# Designing a nanobody against a SUMO-like domain

The target was a Rad60/SUMO-like domain-containing protein from Turnera subulata, possibly just one domain of it, and the binder was a 118-residue nanobody. All structures and outcomes here were computer predictions, and none was measured.

Target sequence: MPGDGSEDSHNNNNDDGRLPISVKGQDDVVVDYFFPHDRPLFRLMDEYCKRKKLVAGSVRFLYNGKRIRRTQTPAELGMGTEPGKHNMIDAFQFVHGGGFYCIKMLAK

Starting nanobody: QVQLQESGGGLVQPGGSLRLSCIASGRTFSINRMGWFRQVPGKERTFVSGIRWSSGRTYYVNSVKGRFTISRDRAKNTVYLQMNSLKPEDTAVYYCAASTDDNYKLYWGQGTQVTVSS

Backbone model:
Amino acid sequence: MPGDGSEDSHNNNNDDGRLPISVKGQDDVVVDYFFPHDRPLFRLMDEYCKRKKLVAGSVRFLYNGKRIRRTQTPAELGMGTEPGKHNMIDAFQFVHGGGFYCIKMLAK
Amino acid sequence: QVQLQESGGGLVQPGGSLRLSCIASGRTFSINRMGWFRQVPGKERTFVSGIRWSSGRTYYVNSVKGRFTISRDRAKNTVYLQMNSLKPEDTAVYYCAASTDDNYKLYWGQGTQVTVSS
């Protein structure tokens, strides 16, 4: 756990307040990030969309079943920084009119 | 854009030592941290030790403090993990990890098996 005494205001093992966050898409592929606990998640969301070549406005990101707003931080979502804690964000592409657009159904 | 290559794993008796190495290549100038995670089959990958690339500041999970030492050689883009006083519970696949400032991506090596048994 934290033990080197150089941590400032955090109760985690990170020098700069970063934590592992995984994003799982509809293709079941996981992309791992090491992201600041106090930074708005749109930076992660936008990087993910760029990496997966998805239109940014077409992807919904969920944490614990709740939609993530672009300005929310991992801290505001209560994401844990404990070793072994799995911070998974689910990414879903959706179609106009409120339906979901399943990437797996289109991959054939 | 960052590729990681581990080496140094193997089979060792309890109380023994191993030294792991990890060489980074590619866009290494953006690396801000390197470190080690380990994974036991059926469980999630867990943090072991890390080092801040520019400052050399080190971090350890409590279970390895005093036994493991992380160090780096910036000229060789290499991180090392000296593992002493090894215990059977240290048995795992050890993964080198690197993070970058430009995209927050966490990069992984392929892993190296460490087995501690008599």
């Amino acid at each position: 756990m934290p033990g080197d005494g150089s941590e400032d205001s955090h109760n985690n093992n990170n020098d700069d307040g970063r934590l592992p966050i995984s994003v799982k898409g509809q293709d079941d592929v996981v992309v791992d990030y090491f992201f600041p606990h106090d930074r708005p998640l749109f930076r992660l969301m936008d990087e993910y969309c760029k990496r997966k070549k998805l239109v940014a406005g077409s992807v919904r990101f969920l944490y614990n079943g709740k939609r993530i707003r672009r300005t929310q931080t991992p801290a505001e979502l209560g994401m844990g920084t404990e070793p072994g804690k799995h911070n998974m964000i689910d990414a879903f592409q959706f179609v106009h009119g409120g339906g979901f657009y399943c990437i797996k159904m289109l991959a054939k | 854009q960052v590729q990681l290559q581990e080496s140094g794993g193997g089979l060792v008796q309890p109380g023994g030592s191993l030294r792991l190495s990890c060489i980074a290549s590619g866009r290494t100038f953006s690396i801000n941290r390197m470190g080690w995670f380990r994974q036991v089959p059926g469980k999630e990958r867990t943090f072991v030790s890390g080092i801040r690339w520019s400052s050399g500041r080190t971090y350890y999970v409590n279970s390895v403090k005093g036994r493991f030492t992380i160090s780096r050689d910036r000229a060789k883009n290499t991180v090392y993990l000296q593992m002493n006083s090894l215990k059977p519970e240290d048995t795992a696949v050890y993964y080198c990890a690197a993070s970058t400032d430009d995209n927050y991506k966490l990069y992984w090596g392929q892993g190296t098996q460490v087995t501690v048994s008599s």

Residues are numbered sequentially along each chain, not by an antibody scheme.

The nanobody's CDR3 loop lay along a target strand, where binder Y104 and L106 formed backbone hydrogen bonds with target F34 and D32. Binder R33 in CDR1, and R52 and R57 in CDR2, made salt bridges to target D15 and D16 in an acidic loop. Each mutant was built on, and compared with, the best design so far, called the template.

## Mutant 1: Y104F

Y104F underperformed the template badly in silico. Binder Y104 had packed against target R18, F35, P36 and R43 and hydrogen bonded to target R39, whereas the mutant had no reliable placement. Phenylalanine lacks only the hydroxyl, which suggests that this group helped anchor the ring.

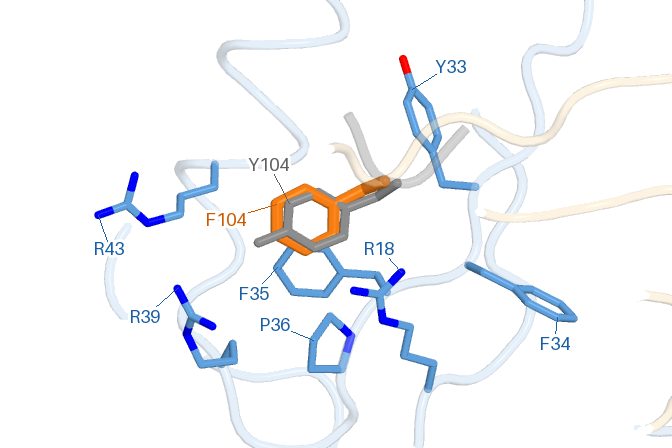
Y104F beside target R18, F35, P36, R39 and R43, with the old side chain gray, the new one orange and the target blue. Here and below, any dashes link polar atoms that lie close in one sampled model; the text goes by what most predictions agree on, which may be fewer bonds.

## Mutant 2: N103R

With N103R, the nanobody was expected to be a much weaker binder. The CDR3 asparagine had rested against target E47, on a helix. Arginine might seem a natural partner for glutamate, but no credible complex emerged in this setting, and the contacts did not reveal why.

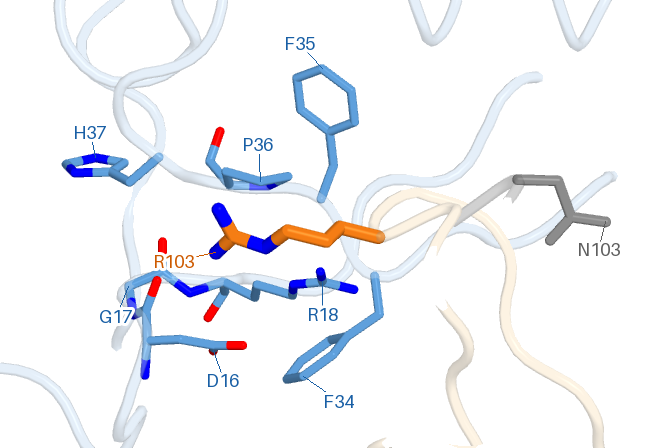
N103R laid onto the template's pose, near target D16, R18, F34 and P36.

## Mutant 3: N103S, Y104R and L106K

Together, N103S, Y104R and L106K underperformed by a wide margin in silico. These CDR3 positions had touched target E47, the site around target P36, and target D32 to F34, respectively. The mutant could not be placed with confidence. Trading two packing side chains for flexible cations probably hurt, though no single swap could be blamed.

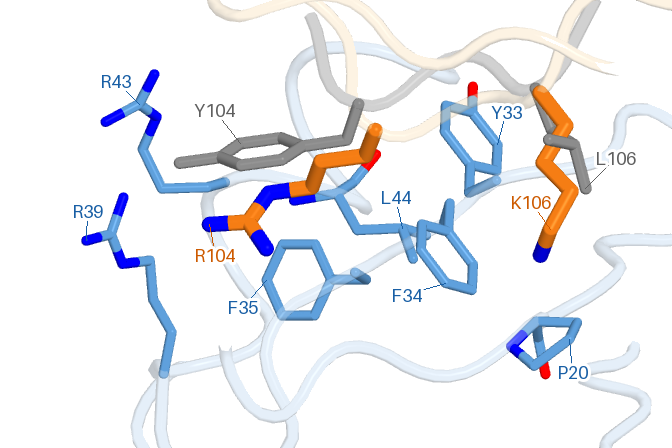
Y104R and L106K laid onto the template's pose, near target Y33, F34, F35, R39 and R43.

## Mutant 4: R52H, T100Q and L106H

A far weaker binder was expected from R52H, T100Q and L106H. Binder R52 had formed a salt bridge with target D15, T100 a backbone hydrogen bond to target R18, and L106 had covered target D32 to F34. The new pose was uncertain. Histidine is usually neutral and is more polar than leucine, so both charge pairing and packing may have suffered.

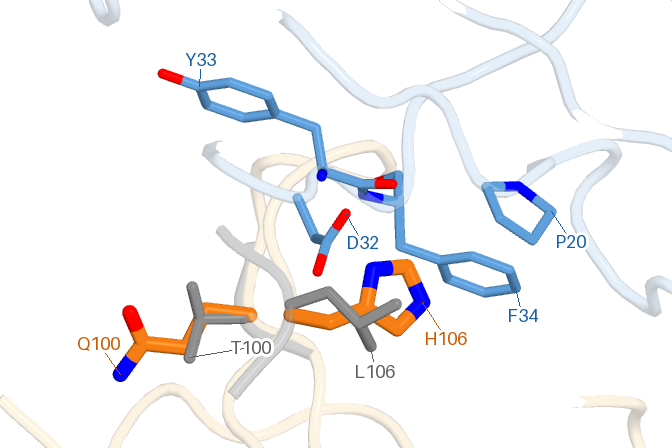
L106H and T100Q laid onto the template's pose, with target P20, D32, Y33 and F34.

## Mutant 5: K105N

The CDR3 swap K105N underperformed heavily in silico. The lysine had lain against target V31 and R51, and with asparagine no convincing arrangement was found. In this pose, the shorter polar side chain may have been a poor substitute for lysine's hydrocarbon stem.

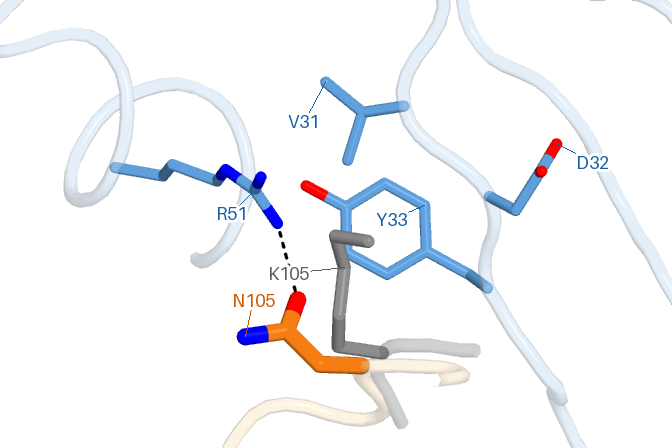
K105N with target V31, D32, Y33 and R51.

## Mutant 6: Y104W

Y104W was expected to make a much weaker binder. The tyrosine's fit among target R18, F35, P36, R39 and R43 gave way to an unreliable model. Tryptophan is bulkier and, like phenylalanine, has no hydroxyl, so this site seemed to need more than an aromatic ring.

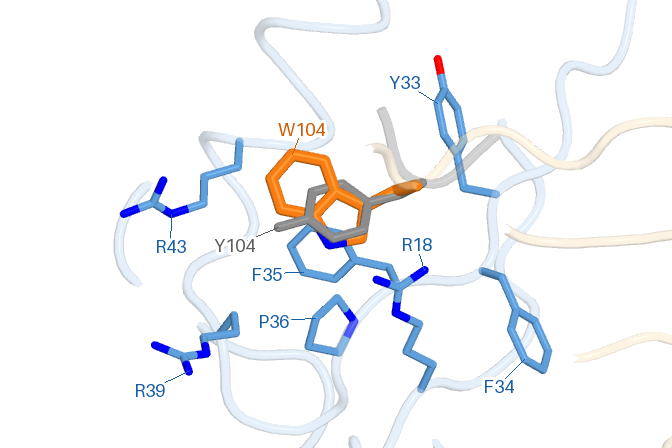
Y104W among target R18, F35, P36, R39 and R43.

## Mutant 7: R33V, Y59S and Y107F

The combination of R33V, Y59S and Y107F fell far below the template in silico. Binder R33 had paired with target D16 and packed on target F34, Y59 in CDR2 had hydrogen bonded to target D15, and Y107 in CDR3 had only grazed target R51. No trustworthy pose remained. Removing two links to the acidic loop at once was a plausible cause.

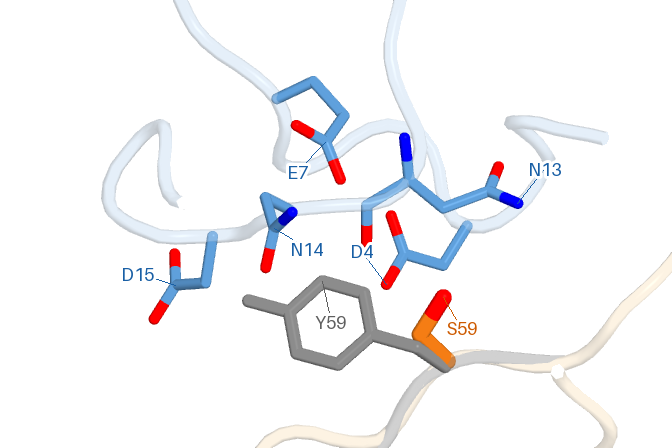
Y59S laid onto the template's pose, near target N13, N14 and D15.

## Mutant 8: M34V

M34V outperformed the template in silico. Neither methionine nor valine at this CDR1 position touched the target consistently, so the contacts did not explain the gain. This side chain usually points into a nanobody's core, where valine might have adjusted the support beneath the loops. The mutant became the template.

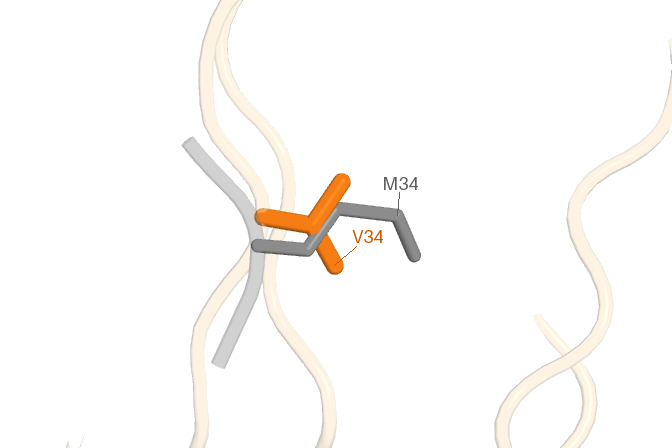
M34V, with no target residue close enough to be drawn.

## Mutant 9: R33T

With R33T, a weaker binder was expected. Binder R33 had packed on target D16, R18 and F34, forming a salt bridge with D16 while sitting close to the like charge of R18. The threonine mutant had no dependable pose. Here, losing the salt bridge and packing apparently outweighed any relief from repulsion.

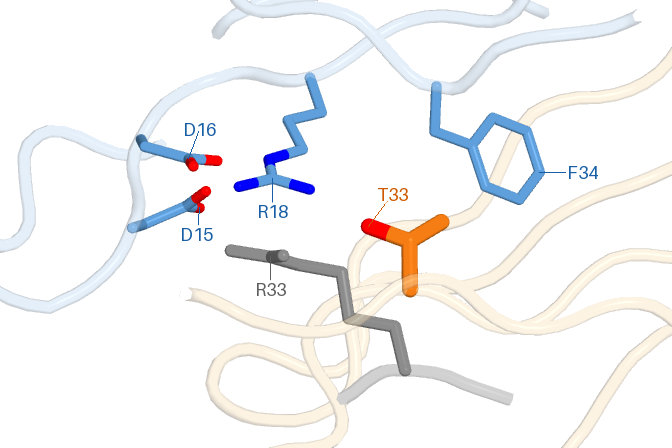
R33T with target D15, D16, R18 and F34.

## Mutant 10: D101S and N103R

D101S with N103R underperformed sharply in silico. In the template, binder D101 had no lasting target contact and N103 still leaned on target E47. The mutant's position was unresolved, so these two swaps did not provide a setting that suited arginine at 103.

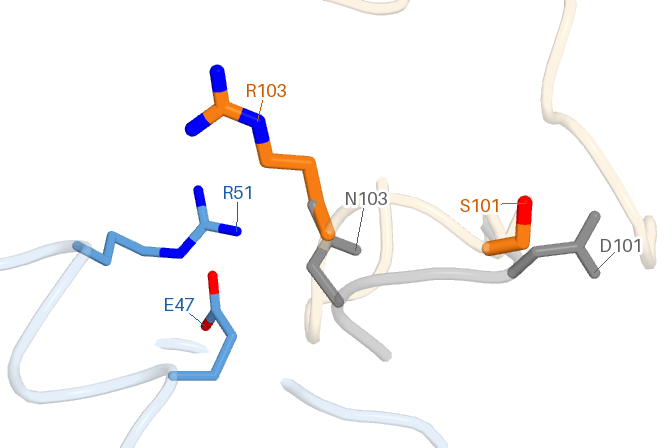
N103R and D101S laid onto the template's pose, near target E47 and R51.

## Mutant 11: R33T, N103R and K105G

R33T, N103R and K105G together outperformed the template by a large margin in silico, and the pose shifted. Binder T33 kept only the packing on target F34. Binder position 103 traded its contact with target E47 for a backbone hydrogen bond to target R18. Binder position 105 left target V31 and R51, and its backbone now bonded to target E47.

Elsewhere, binder N32 gained packing and a hydrogen bond with target R18, and framework F37 reached target F34. Binder L106 and W108 lost their hydrogen bonds to target D32, and binder Y59 its packing on target D15.

R33T and N103R had each done poorly alone, so the swaps seemed to depend on one another. Glycine may have let CDR3 settle differently, while threonine removed a positive charge beside target R18, but K105G was never tested by itself. All three swaps passed into the template.

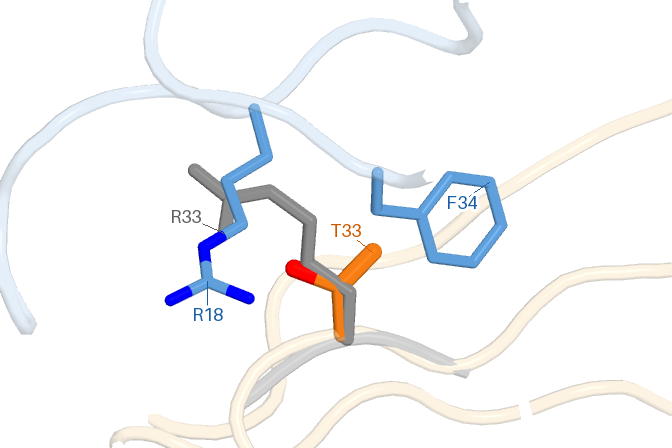
R33T with target R18 and F34, the previous binder laid onto the new pose.

## Mutant 12: V34M

Restoring methionine with V34M was expected to give a weaker binder. Both residues at this binder position merely brushed target F34. Valine had now been favored in two backgrounds, presumably through an effect within the nanobody, and it stayed.

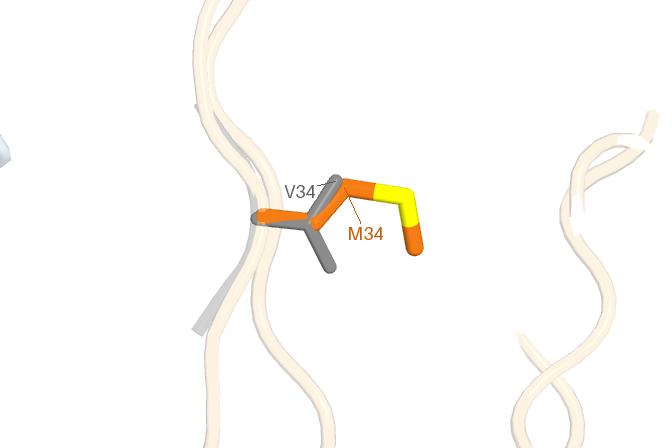
V34M, the previous binder laid onto the new pose, with no target residue close enough to be drawn.

## Mutant 13: R52S and S55G

The CDR2 pair R52S and S55G was expected to be a stronger binder. In the template, binder R52 reached the backbone of target D15 without a salt bridge, and serine still hydrogen bonded to that residue. Binder position 55 went from no steady contact to a faint one with D15. Binder N32 gained a hydrogen bond to target D16, and the binder's D101 backbone gained one to target R18.

Smaller residues may have let the acidic loop nestle closer, although the two swaps were not separated. Both were carried forward.

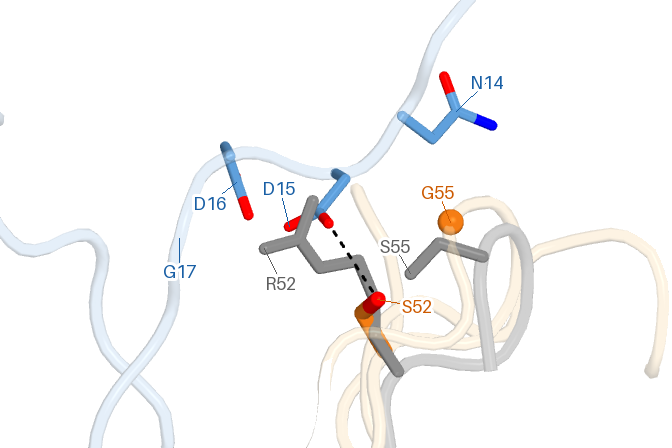
R52S and S55G beside target N14, D15, D16 and G17.

## Mutant 14: T33I and L106E

T33I with L106E underperformed severely in silico. Binder T33 and L106 had both packed on target F34, with L106 also covering target D32 and Y33. The mutant lacked a well-defined pose. Glutamate would put a negative charge beside an aspartate and two aromatic rings, a likely mismatch, though the larger isoleucine could also have contributed.

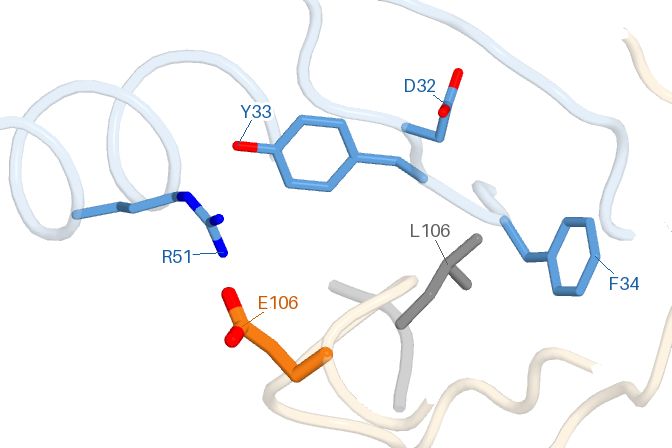
L106E laid onto the template's pose, near target D32, Y33, F34 and R51.

## Mutant 15: A97W

A much weaker binder was expected with A97W, at the base of CDR3. Alanine had scarcely reached target F34, whereas tryptophan packed against it and the pose moved. Binder L106 regained its backbone bond to target D32, but binder F37 lost target F34, and binder N32 lost its bond to target D16 and its packing on target R18. The large ring seemed to displace more than it added.

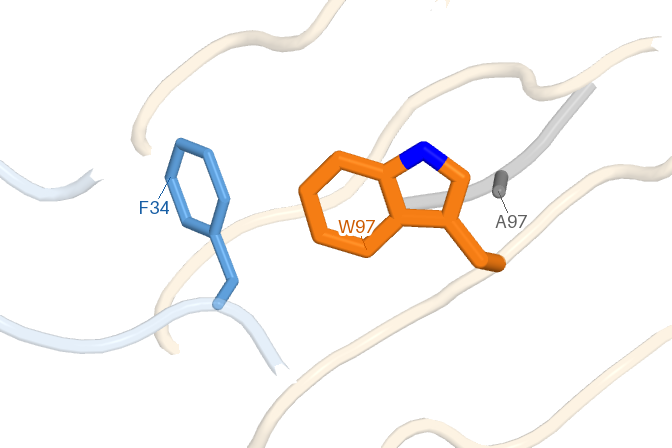
A97W next to target F34.

## Mutant 16: S99K

In silico, S99K greatly underperformed the template. This CDR3 serine had hydrogen bonded to target R18 while touching target F34, and the lysine mutant could not be reliably positioned. A long cation probably crowded the site and repelled the arginine.

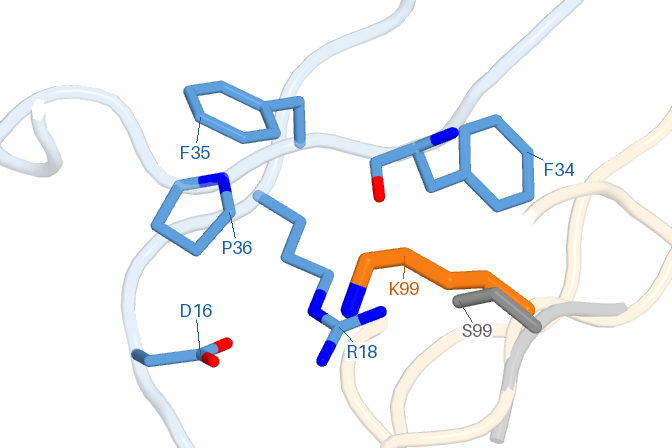
S99K laid onto the template's pose, near target D16, R18, F34 and F35.

## Mutant 17: D101E, G105S and L106W

D101E, G105S and L106W together were expected to yield a far weaker binder. Binder position 101 exchanged its backbone bond to target R18 for a salt bridge, but came close to the like charge of target D16. Binder S105 kept the backbone bond to target E47, added another hydrogen bond to it, and packed on target Y33. Binder W106 covered the same target residues as leucine had.

The pose shifted, however. Binder F47, R57 and Y59 picked up packing on target P83, D15 and F34, respectively, while binder F37 and F47 both left target F34 and binder N32 lost its bond to target D16. The three larger side chains may have bought local contacts at the cost of overall fit.

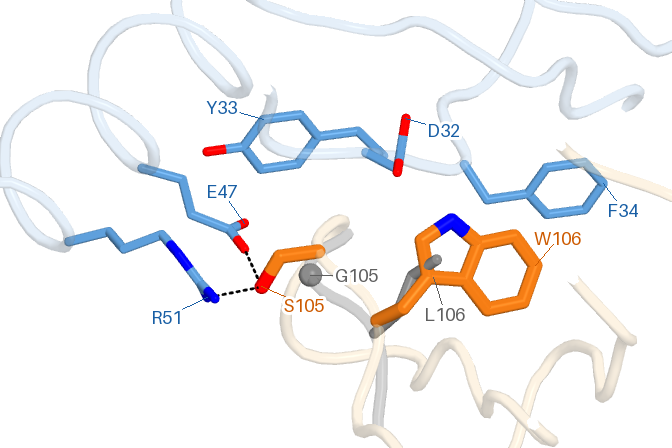
L106W and G105S with target D32, Y33, F34, E47 and R51.

## What this target wants from a binder

The best design was mutant 13, which differed from the start by R33T, M34V, R52S, S55G, N103R and K105G. It had a confidently modelled interface and was expected to be a far stronger binder than the starting nanobody.

Final nanobody: QVQLQESGGGLVQPGGSLRLSCIASGRTFSINTVGWFRQVPGKERTFVSGISWSGGRTYYVNSVKGRFTISRDRAKNTVYLQMNSLKPEDTAVYYCAASTDDRYGLYWGQGTQVTVSS

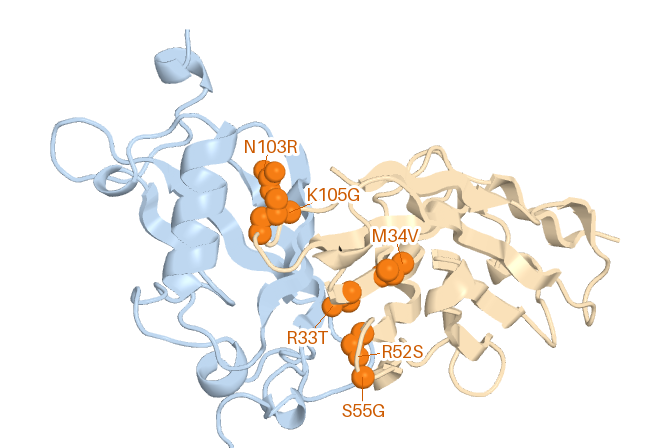
The final complex, with the target pale blue, the binder pale orange and side chains that differ from the start as orange spheres.

The predictions favored tyrosine at binder position 104, packed among target R18, Y33, F35, P36, R43 and E47 and hydrogen bonded to target R39. Neither phenylalanine nor tryptophan could replace it.

They also favored a close fit around target F34, supplied by binder T33, F37, F47, S99 and L106. Bulk at binder position 97 was disfavored, as was every mutant that replaced L106, although each of those carried other swaps too.

On the polar side, the preferred design relied mostly on hydrogen bonds. Binder N32, S99 and the backbone at 100, 101 and 103 held target R18. Binder N32, S52 and S54 met the loop from target N14 to D16, and the backbone of binder Y104 and G105 bonded to target E47. Valine was preferred at binder position 34, despite hardly any contact.

The predictions therefore favor keeping binder T33, R103 and G105 as a set, using small residues in CDR2 beside the acidic loop, and avoiding a long cation at binder position 99 or added bulk that pushes binder F37 off target F34.